Single Substitutions in a Minibinder for YtkD

The target is the nucleoside triphosphatase YtkD from Bacillales.

Target sequence: MHEFRDYYGHRVRLAFTADPFSPSPGHVWVICRYGGQWLLTDHPRRGLEFPGGKVEEGETAAEAAAREVMEETGGIVGRLEYIGQYEVEPDIVKNMYFADIAALVERGSYLETNGPVLLEELPDDIRADSRFSYLMKDDVLALSLLELRRRGWID

Starting binder sequence, the first parent sequence: MRERERFRSLFFFDPDASREEIIRTMRERLEQVRRSFLENGSPSASMRRRYFLLLDFLRALERQRR

Predicted starting complex, target first:
Amino acid sequence: MHEFRDYYGHRVRLAFTADPFSPSPGHVWVICRYGGQWLLTDHPRRGLEFPGGKVEEGETAAEAAAREVMEETGGIVGRLEYIGQYEVEPDIVKNMYFADIAALVERGSYLETNGPVLLEELPDDIRADSRFSYLMKDDVLALSLLELRRRGWID
Amino acid sequence: MRERERFRSLFFFDPDASREEIIRTMRERLEQVRRSFLENGSPSASMRRRYFLLLDFLRALERQRR
Repeated sequence: MHEFRDYYGHRVRLAFTADPFSPSPGHVWVICRYGGQWLLTDHPRRGLEFPGGKVEEGETAAEAAAREVMEETGGIVGRLEYIGQYEVEPDIVKNMYFADIAALVERGSYLETNGPVLLEELPDDIRADSRFSYLMKDDVLALSLLELRRRGWID
Repeated sequence: MRERERFRSLFFFDPDASREEIIRTMRERLEQVRRSFLENGSPSASMRRRYFLLLDFLRALERQRR
């Protein structure tokens, strides 16, 4: 169990276990790999971030994760692994996933984003990098990358 | 097939699948969803959006098959 503050000072709780805060998370967030690269989306107001969004009526959180990746990046999910859940006070709960992308399809529109960005490496200090969304600038990403290494899913 | 059970949802595909295998799977899933709409009444707006998202991807993949 981890506790910290996000970029705007909201309290965050995070655990790499099954449904620590809610069995029905309202949101998903997906750390994506494609061909040995990180697959992000370019949000027009926020900057570079891993894809994510709201869970819609009639879909599971895992289905929402795959759909958001497709919508925001054109990525077709092959393997999807649940890593944990985090809560941003007062009431936002997000499932975290790791995704291996099977194919990347160029789309005519990515709706709310400017589409995919592939990075060979993430910067050592994302907080200091103005390209990145504030959503990438707290301990959620840092702790998740450590957990992915601990599980042997990334180097 | 069982080892691939986590790839049976609408938006999950075999990570080793070829482009043609992905296309075939998308066609099969779109047909299954269409049948479900006919059997179970009017689909929700969310289910329609997901259907058309998958259809858009299928059409994009078919255009790029050359």

Structures and outcomes alike are computed, not measured: each reported effect rests on how a structure prediction model rates the interface.

Round 1. The first substitution is Phe57His, in the binder's third helix, and it is predicted to impair binding. In the parent sequence, Phe57 lies against target residues Met70, Gly74, Ile76, Val105 and Arg107. His57 keeps most of these neighbors and adds a hydrogen bond to the backbone of Met70, but loses Ile76. The likely reason is that a polar ring suits this largely greasy patch less well than phenylalanine does. The parent sequence keeps Phe57.

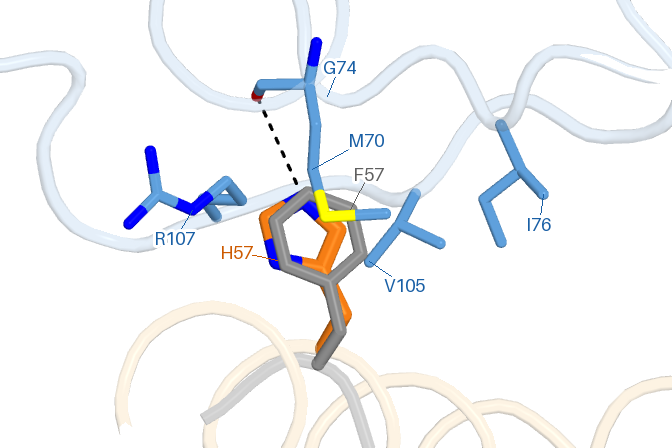
Phe57His in close-up, with the old side chain in gray, the new one in orange and target residues Met70, Gly74, Ile76, Val105 and Arg107 in blue. Throughout, dashed lines are the polar contacts of just the one model drawn; only those that persist from model to model count as bonds in the text.

Round 2. Next comes Arg6His, in the binder's first helix. Predicted affinity stays about the same. Neither arginine nor histidine has a lasting contact with the target, so the exchange probably matters little because it happens away from the interface. Binder residue Phe12 does lose its contact with the target's Val77, without a visible effect on the outcome. The parent sequence is kept, with Arg6.

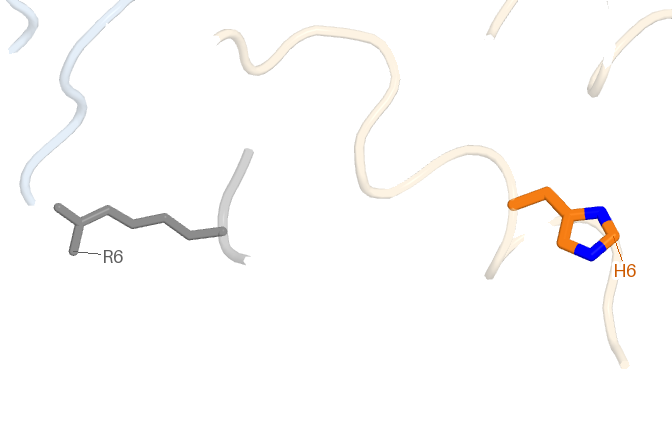
Arg6His, with the old binder laid onto the new pose and no target residue close enough to be drawn.

Round 3. Leu53Tyr, in the third helix, is disfavored by the calculation. Leu53 rests on the target's Glu71 in the parent sequence; Tyr53 reaches both Glu71 and Met70. Nearby, binder residue Leu54 gains contact with Met70, Gln64 with Glu106, and Asp56 forms a salt bridge with Arg107. The contact list therefore grows while the prediction gets worse, and the contacts do not explain why. Leu53 stays in the parent sequence.

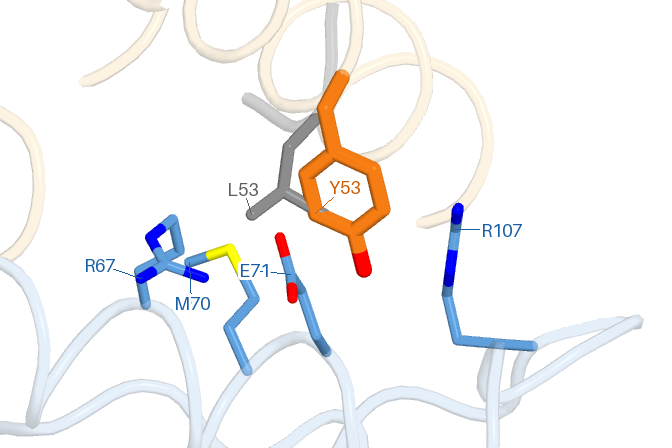
Leu53Tyr in close-up, with target residues Arg67, Met70, Glu71 and Arg107.

Round 4. In the loop after the first helix, Phe12Trp is tried, and predicted binding is weaker. Phe12 nestles among the target's Ala62, Ala66, Val77 and Leu80. Trp12 retains only Leu80 from that group, though it gains a hydrogen bond to the backbone of Gly78. Binder residues Arg50 and Phe57 also lose contacts, with Glu59 and Ile76 respectively. A plausible reading is that the larger tryptophan does not fit the small hydrophobic pocket that phenylalanine fills. The parent sequence retains Phe12.

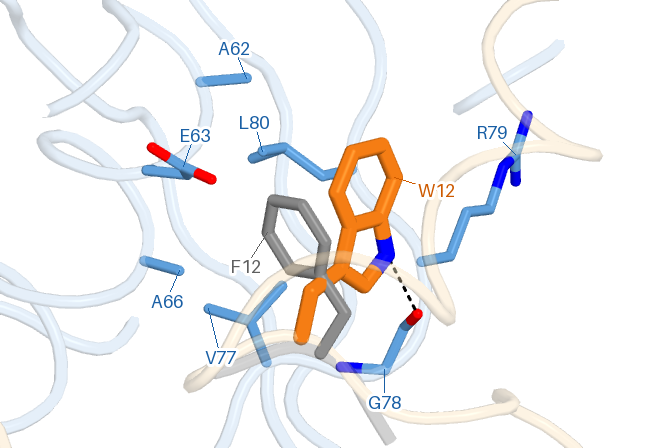
Phe12Trp in close-up, with target residues Ala62, Glu63, Ala66, Val77, Gly78, Arg79 and Leu80.

Round 5. Asp56Glu, in the third helix, keeps the negative charge but lengthens the side chain, and it is predicted to strengthen binding. Asp56 only grazes the target's Arg107, whereas Glu56 forms a salt bridge with it. The extra length probably lets the acid meet this positive charge more steadily. Binder residue Leu53 also picks up a contact with Met70. Glu56 enters the new parent sequence, on which the next round builds.

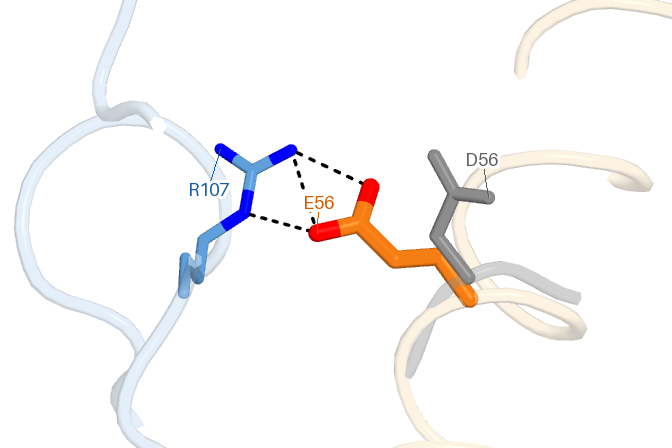
Asp56Glu in close-up, with target residue Arg107.

Round 6. Position 57 returns with a different replacement, Phe57Val, and this time predicted affinity increases. Val57 touches the target's Met70, Ile76 and Val105 but gives up Gly74 and Arg107. Around it, binder residue Leu54 gains Met70, Arg50 gains a hydrogen bond to the backbone of Glu57 but loses its packing on Glu59, and Ser46 shifts its hydrogen bond from the backbone of Glu57 to Glu56. Valine is smaller than phenylalanine yet still hydrophobic, which may be why it suits this patch where polar histidine did not. The parent sequence now carries Glu56 and Val57.

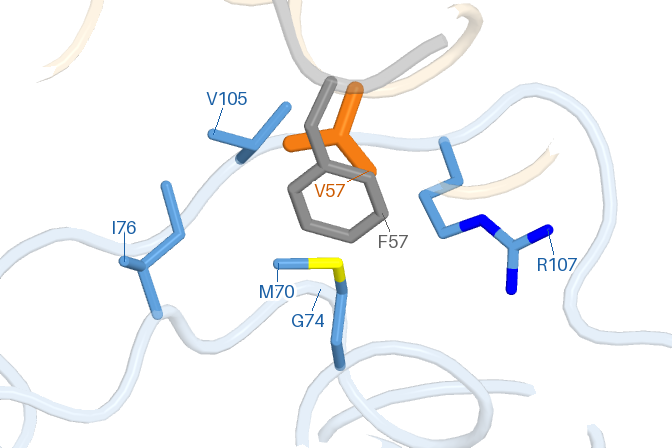
Phe57Val in close-up, with target residues Met70, Gly74, Ile76, Val105 and Arg107.

Round 7. Leu61Tyr, one helical turn further along the third helix, is predicted to improve binding. Leu61 sits on the target's Ile76 and Val105; Tyr61 holds both and extends to Ala103. Its neighbors adjust as well: Val57 exchanges Ile76 for Arg107, and binder residue Gln64 gains a hydrogen bond to the backbone of Leu104. The broader aromatic side chain probably covers more of this hydrophobic surface. Tyr61 joins Glu56 and Val57 in the parent sequence.

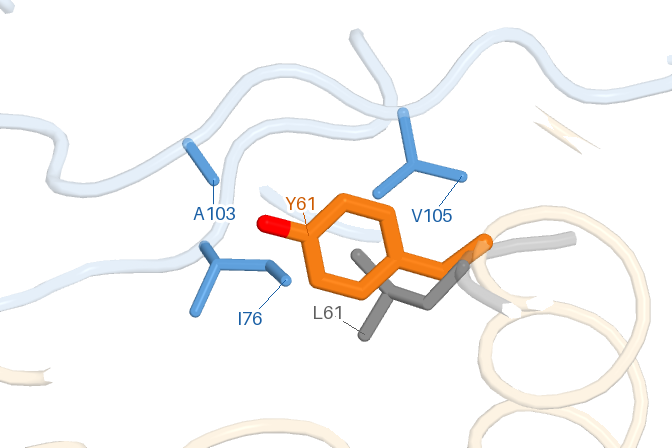
Leu61Tyr in close-up, with target residues Ile76, Ala103 and Val105.

Round 8. Leu54Ile, again in the third helix, only moves a branch point within a hydrophobic side chain, yet it is predicted to weaken binding. Both leucine and isoleucine pack against the target's Met70. What disappears is a hydrogen bond from binder residue Arg50 to the backbone of Glu57. The difference in side-chain shape may disturb the neighborhood, but the contacts at position 54 itself do not account for the result. Leu54 remains in the parent sequence.

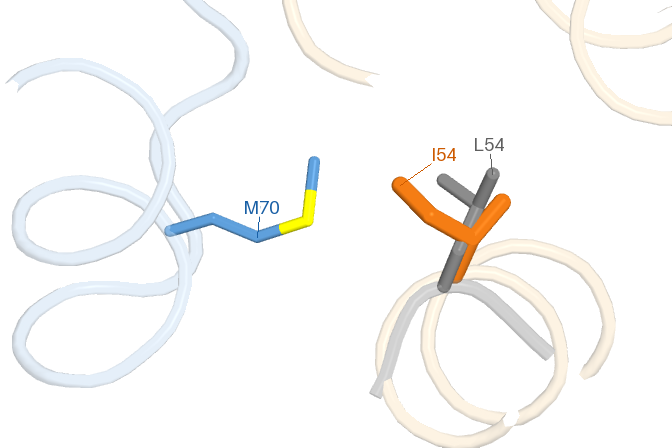
Leu54Ile in close-up, with target residue Met70.

Round 9. With Ala60Arg, a small residue of the third helix becomes long and positively charged, and predicted affinity is essentially unchanged. Ala60 comes only marginally close to the target's Val105 and Glu106. Arg60 lies against Arg107, which Leu53 and Glu56 of the binder now touch too, and Glu56 adds a hydrogen bond to the backbone of Gly108. Against this, Gln64 loses its hydrogen bond to the backbone of Glu106. Two like charges side by side may offset some of the new contact. The parent sequence keeps Ala60.

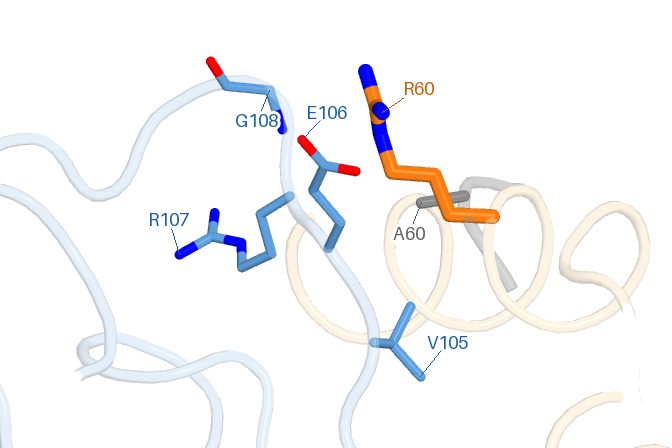
Ala60Arg in close-up, with target residues Val105, Glu106, Arg107 and Gly108.

Round 10. Arg2Thr, near the start of the first helix, leaves predicted binding about as strong as before. Neither side chain has a steady contact with the target, and no contact changes elsewhere. Removing a positive charge here appears to matter little, presumably because the position lies outside the interface. Arg2 stays.

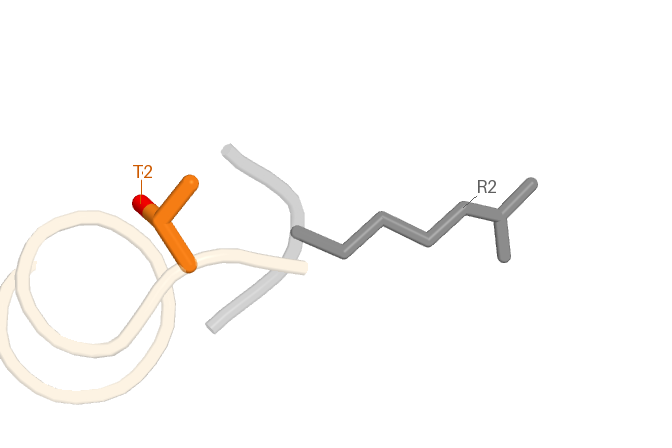
Arg2Thr, with the old binder laid onto the new pose and no target residue close enough to be drawn.

Round 11. Arg8Gln, also in the first helix, is neither favored nor disfavored by the calculation. Once more a charged side chain gives way to a neutral one, and once more neither version holds on to the target. Distance from the interface is the simplest explanation. The parent sequence retains Arg8.

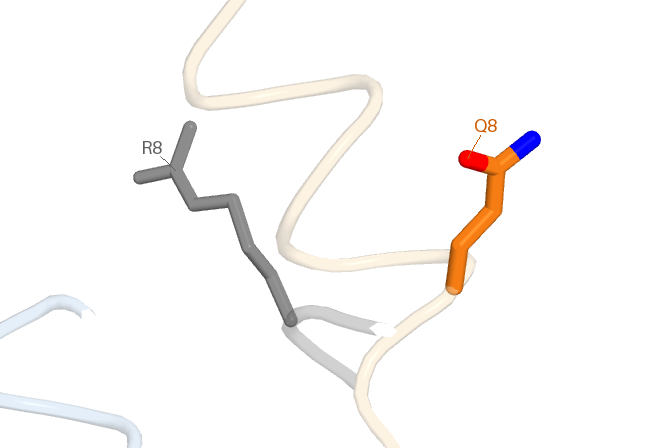
Arg8Gln, with the old binder laid onto the new pose and no target residue close enough to be drawn.

Round 12. Phe11Leu, in the loop after the first helix, makes little difference to predicted affinity. Phenylalanine and leucine both pack against the target's Ala66, Arg67 and Met70, so a hydrophobic side chain of either shape seems to serve here. Some contacts trade places nearby: Phe12 gains Val77, Ser46 a hydrogen bond to the backbone of Gly58, and Arg49 packing on Arg67, while Arg50 loses its hydrogen bond to the backbone of Glu57. Phe11 is kept.

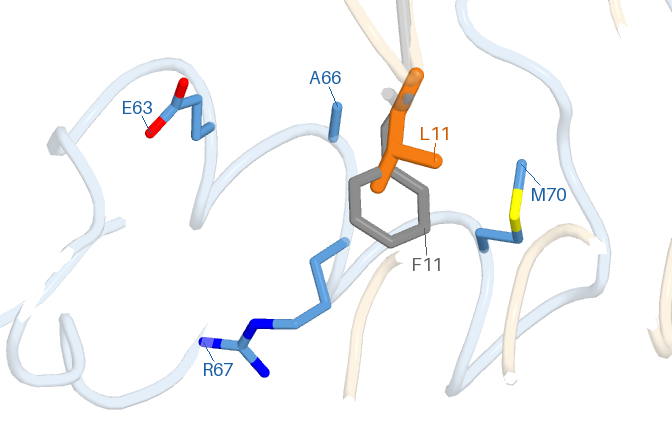
Phe11Leu in close-up, with target residues Glu63, Ala66, Arg67 and Met70.

Round 13. Ala45Pro falls in the third helix, and predicted binding barely shifts. Neither residue has a steady contact with the target, and the other contacts stay as they were. Proline often disrupts a helix when placed in its interior, but the prediction shows no clear penalty here. Ala45 remains in the parent sequence.

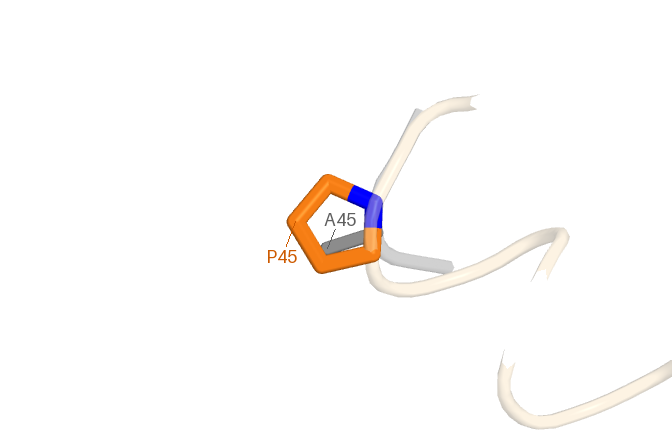
Ala45Pro in close-up, with no target residue close enough to be drawn.

Round 14. Pro15Glu, in the loop, is predicted to leave binding about the same. Pro15 packs on the target's Gly78. Glu15 does so too, adds Arg79, and forms a hydrogen bond between its backbone and that of Gly78. It also brings a negative charge near the target's Asp100, and this repulsion may cancel some of the gain. The parent sequence keeps Pro15.

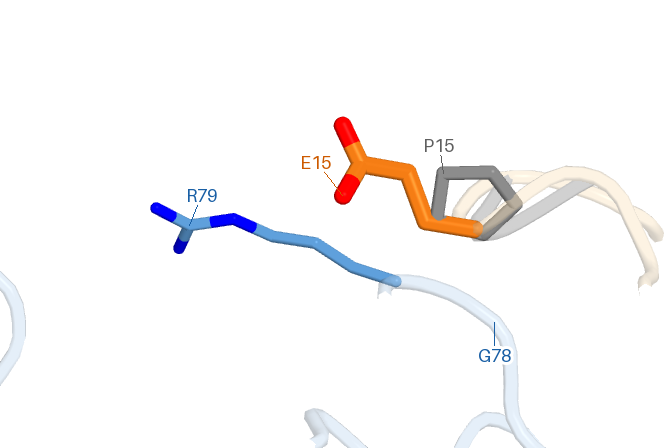
Pro15Glu in close-up, with target residues Gly78 and Arg79.

Round 15. Phe7Ser, in the first helix, swaps a large aromatic side chain for a small polar one, with almost no change in predicted affinity. Both residues make only a marginal approach to the target's Glu63. With so little contact to lose, the swap probably costs little. Phe7 stays.

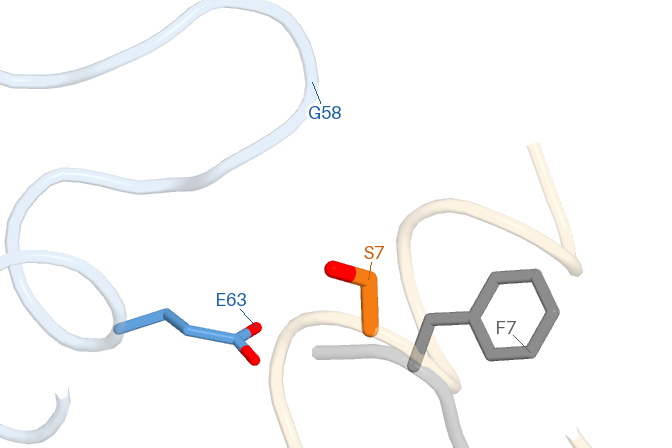
Phe7Ser in close-up, with target residues Gly58 and Glu63.

Round 16. Arg49Gln, in the third helix, removes a positive charge, and predicted binding is about as strong as that of the parent sequence. Arg49 forms a salt bridge with the target's Glu56, while Gln49 has no steady contact. That salt bridge therefore seems to contribute little to the prediction, perhaps because it is exposed to water. Arg49 is retained.

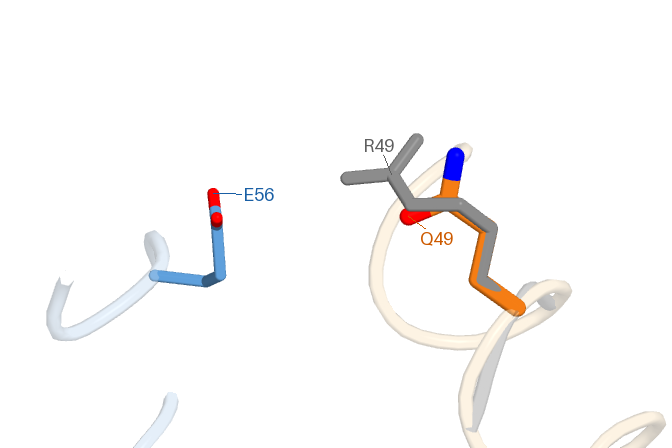
Arg49Gln in close-up, with target residue Glu56.

The best design overall is the parent sequence that emerged from round 7, carrying Asp56Glu, Phe57Val and Leu61Tyr. Its predicted binding is far stronger than that of the starting binder.

Final binder sequence: MRERERFRSLFFFDPDASREEIIRTMRERLEQVRRSFLENGSPSASMRRRYFLLLEVLRAYERQRR

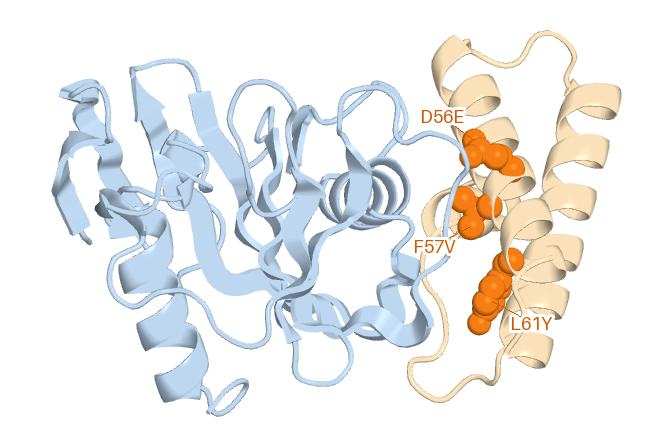
The whole final complex, with the target in pale blue, the binder in pale orange and the changed side chains Glu56, Val57 and Tyr61 as orange spheres.

What this target wants from a binder, as far as the predictions show, is a third helix that combines hydrophobic contact with one well-placed negative charge. At position 57, facing Met70 and Val105, they favor compact, hydrophobic valine over phenylalanine, and phenylalanine over polar histidine. At 61, they favor tyrosine over leucine, beside Ile76, Ala103 and Val105. At 56, they favor glutamate, whose salt bridge with Arg107 is steadier than aspartate's contact.

Leucine is the better choice at 53 and 54 among the residues tried, although the contacts do not say why. In the loop, position 12 favors phenylalanine over bulkier tryptophan, while position 11 accepts phenylalanine or leucine.

The predictions also advise against counting contacts alone: Leu53Tyr gains several and fares worse, while Arg49Gln loses a salt bridge at little cost. Changes at positions 2, 6, 8 and 45, which lack steady contact with the target, are predicted to matter little. The main things to avoid are a polar ring at 57 and excess bulk at 12.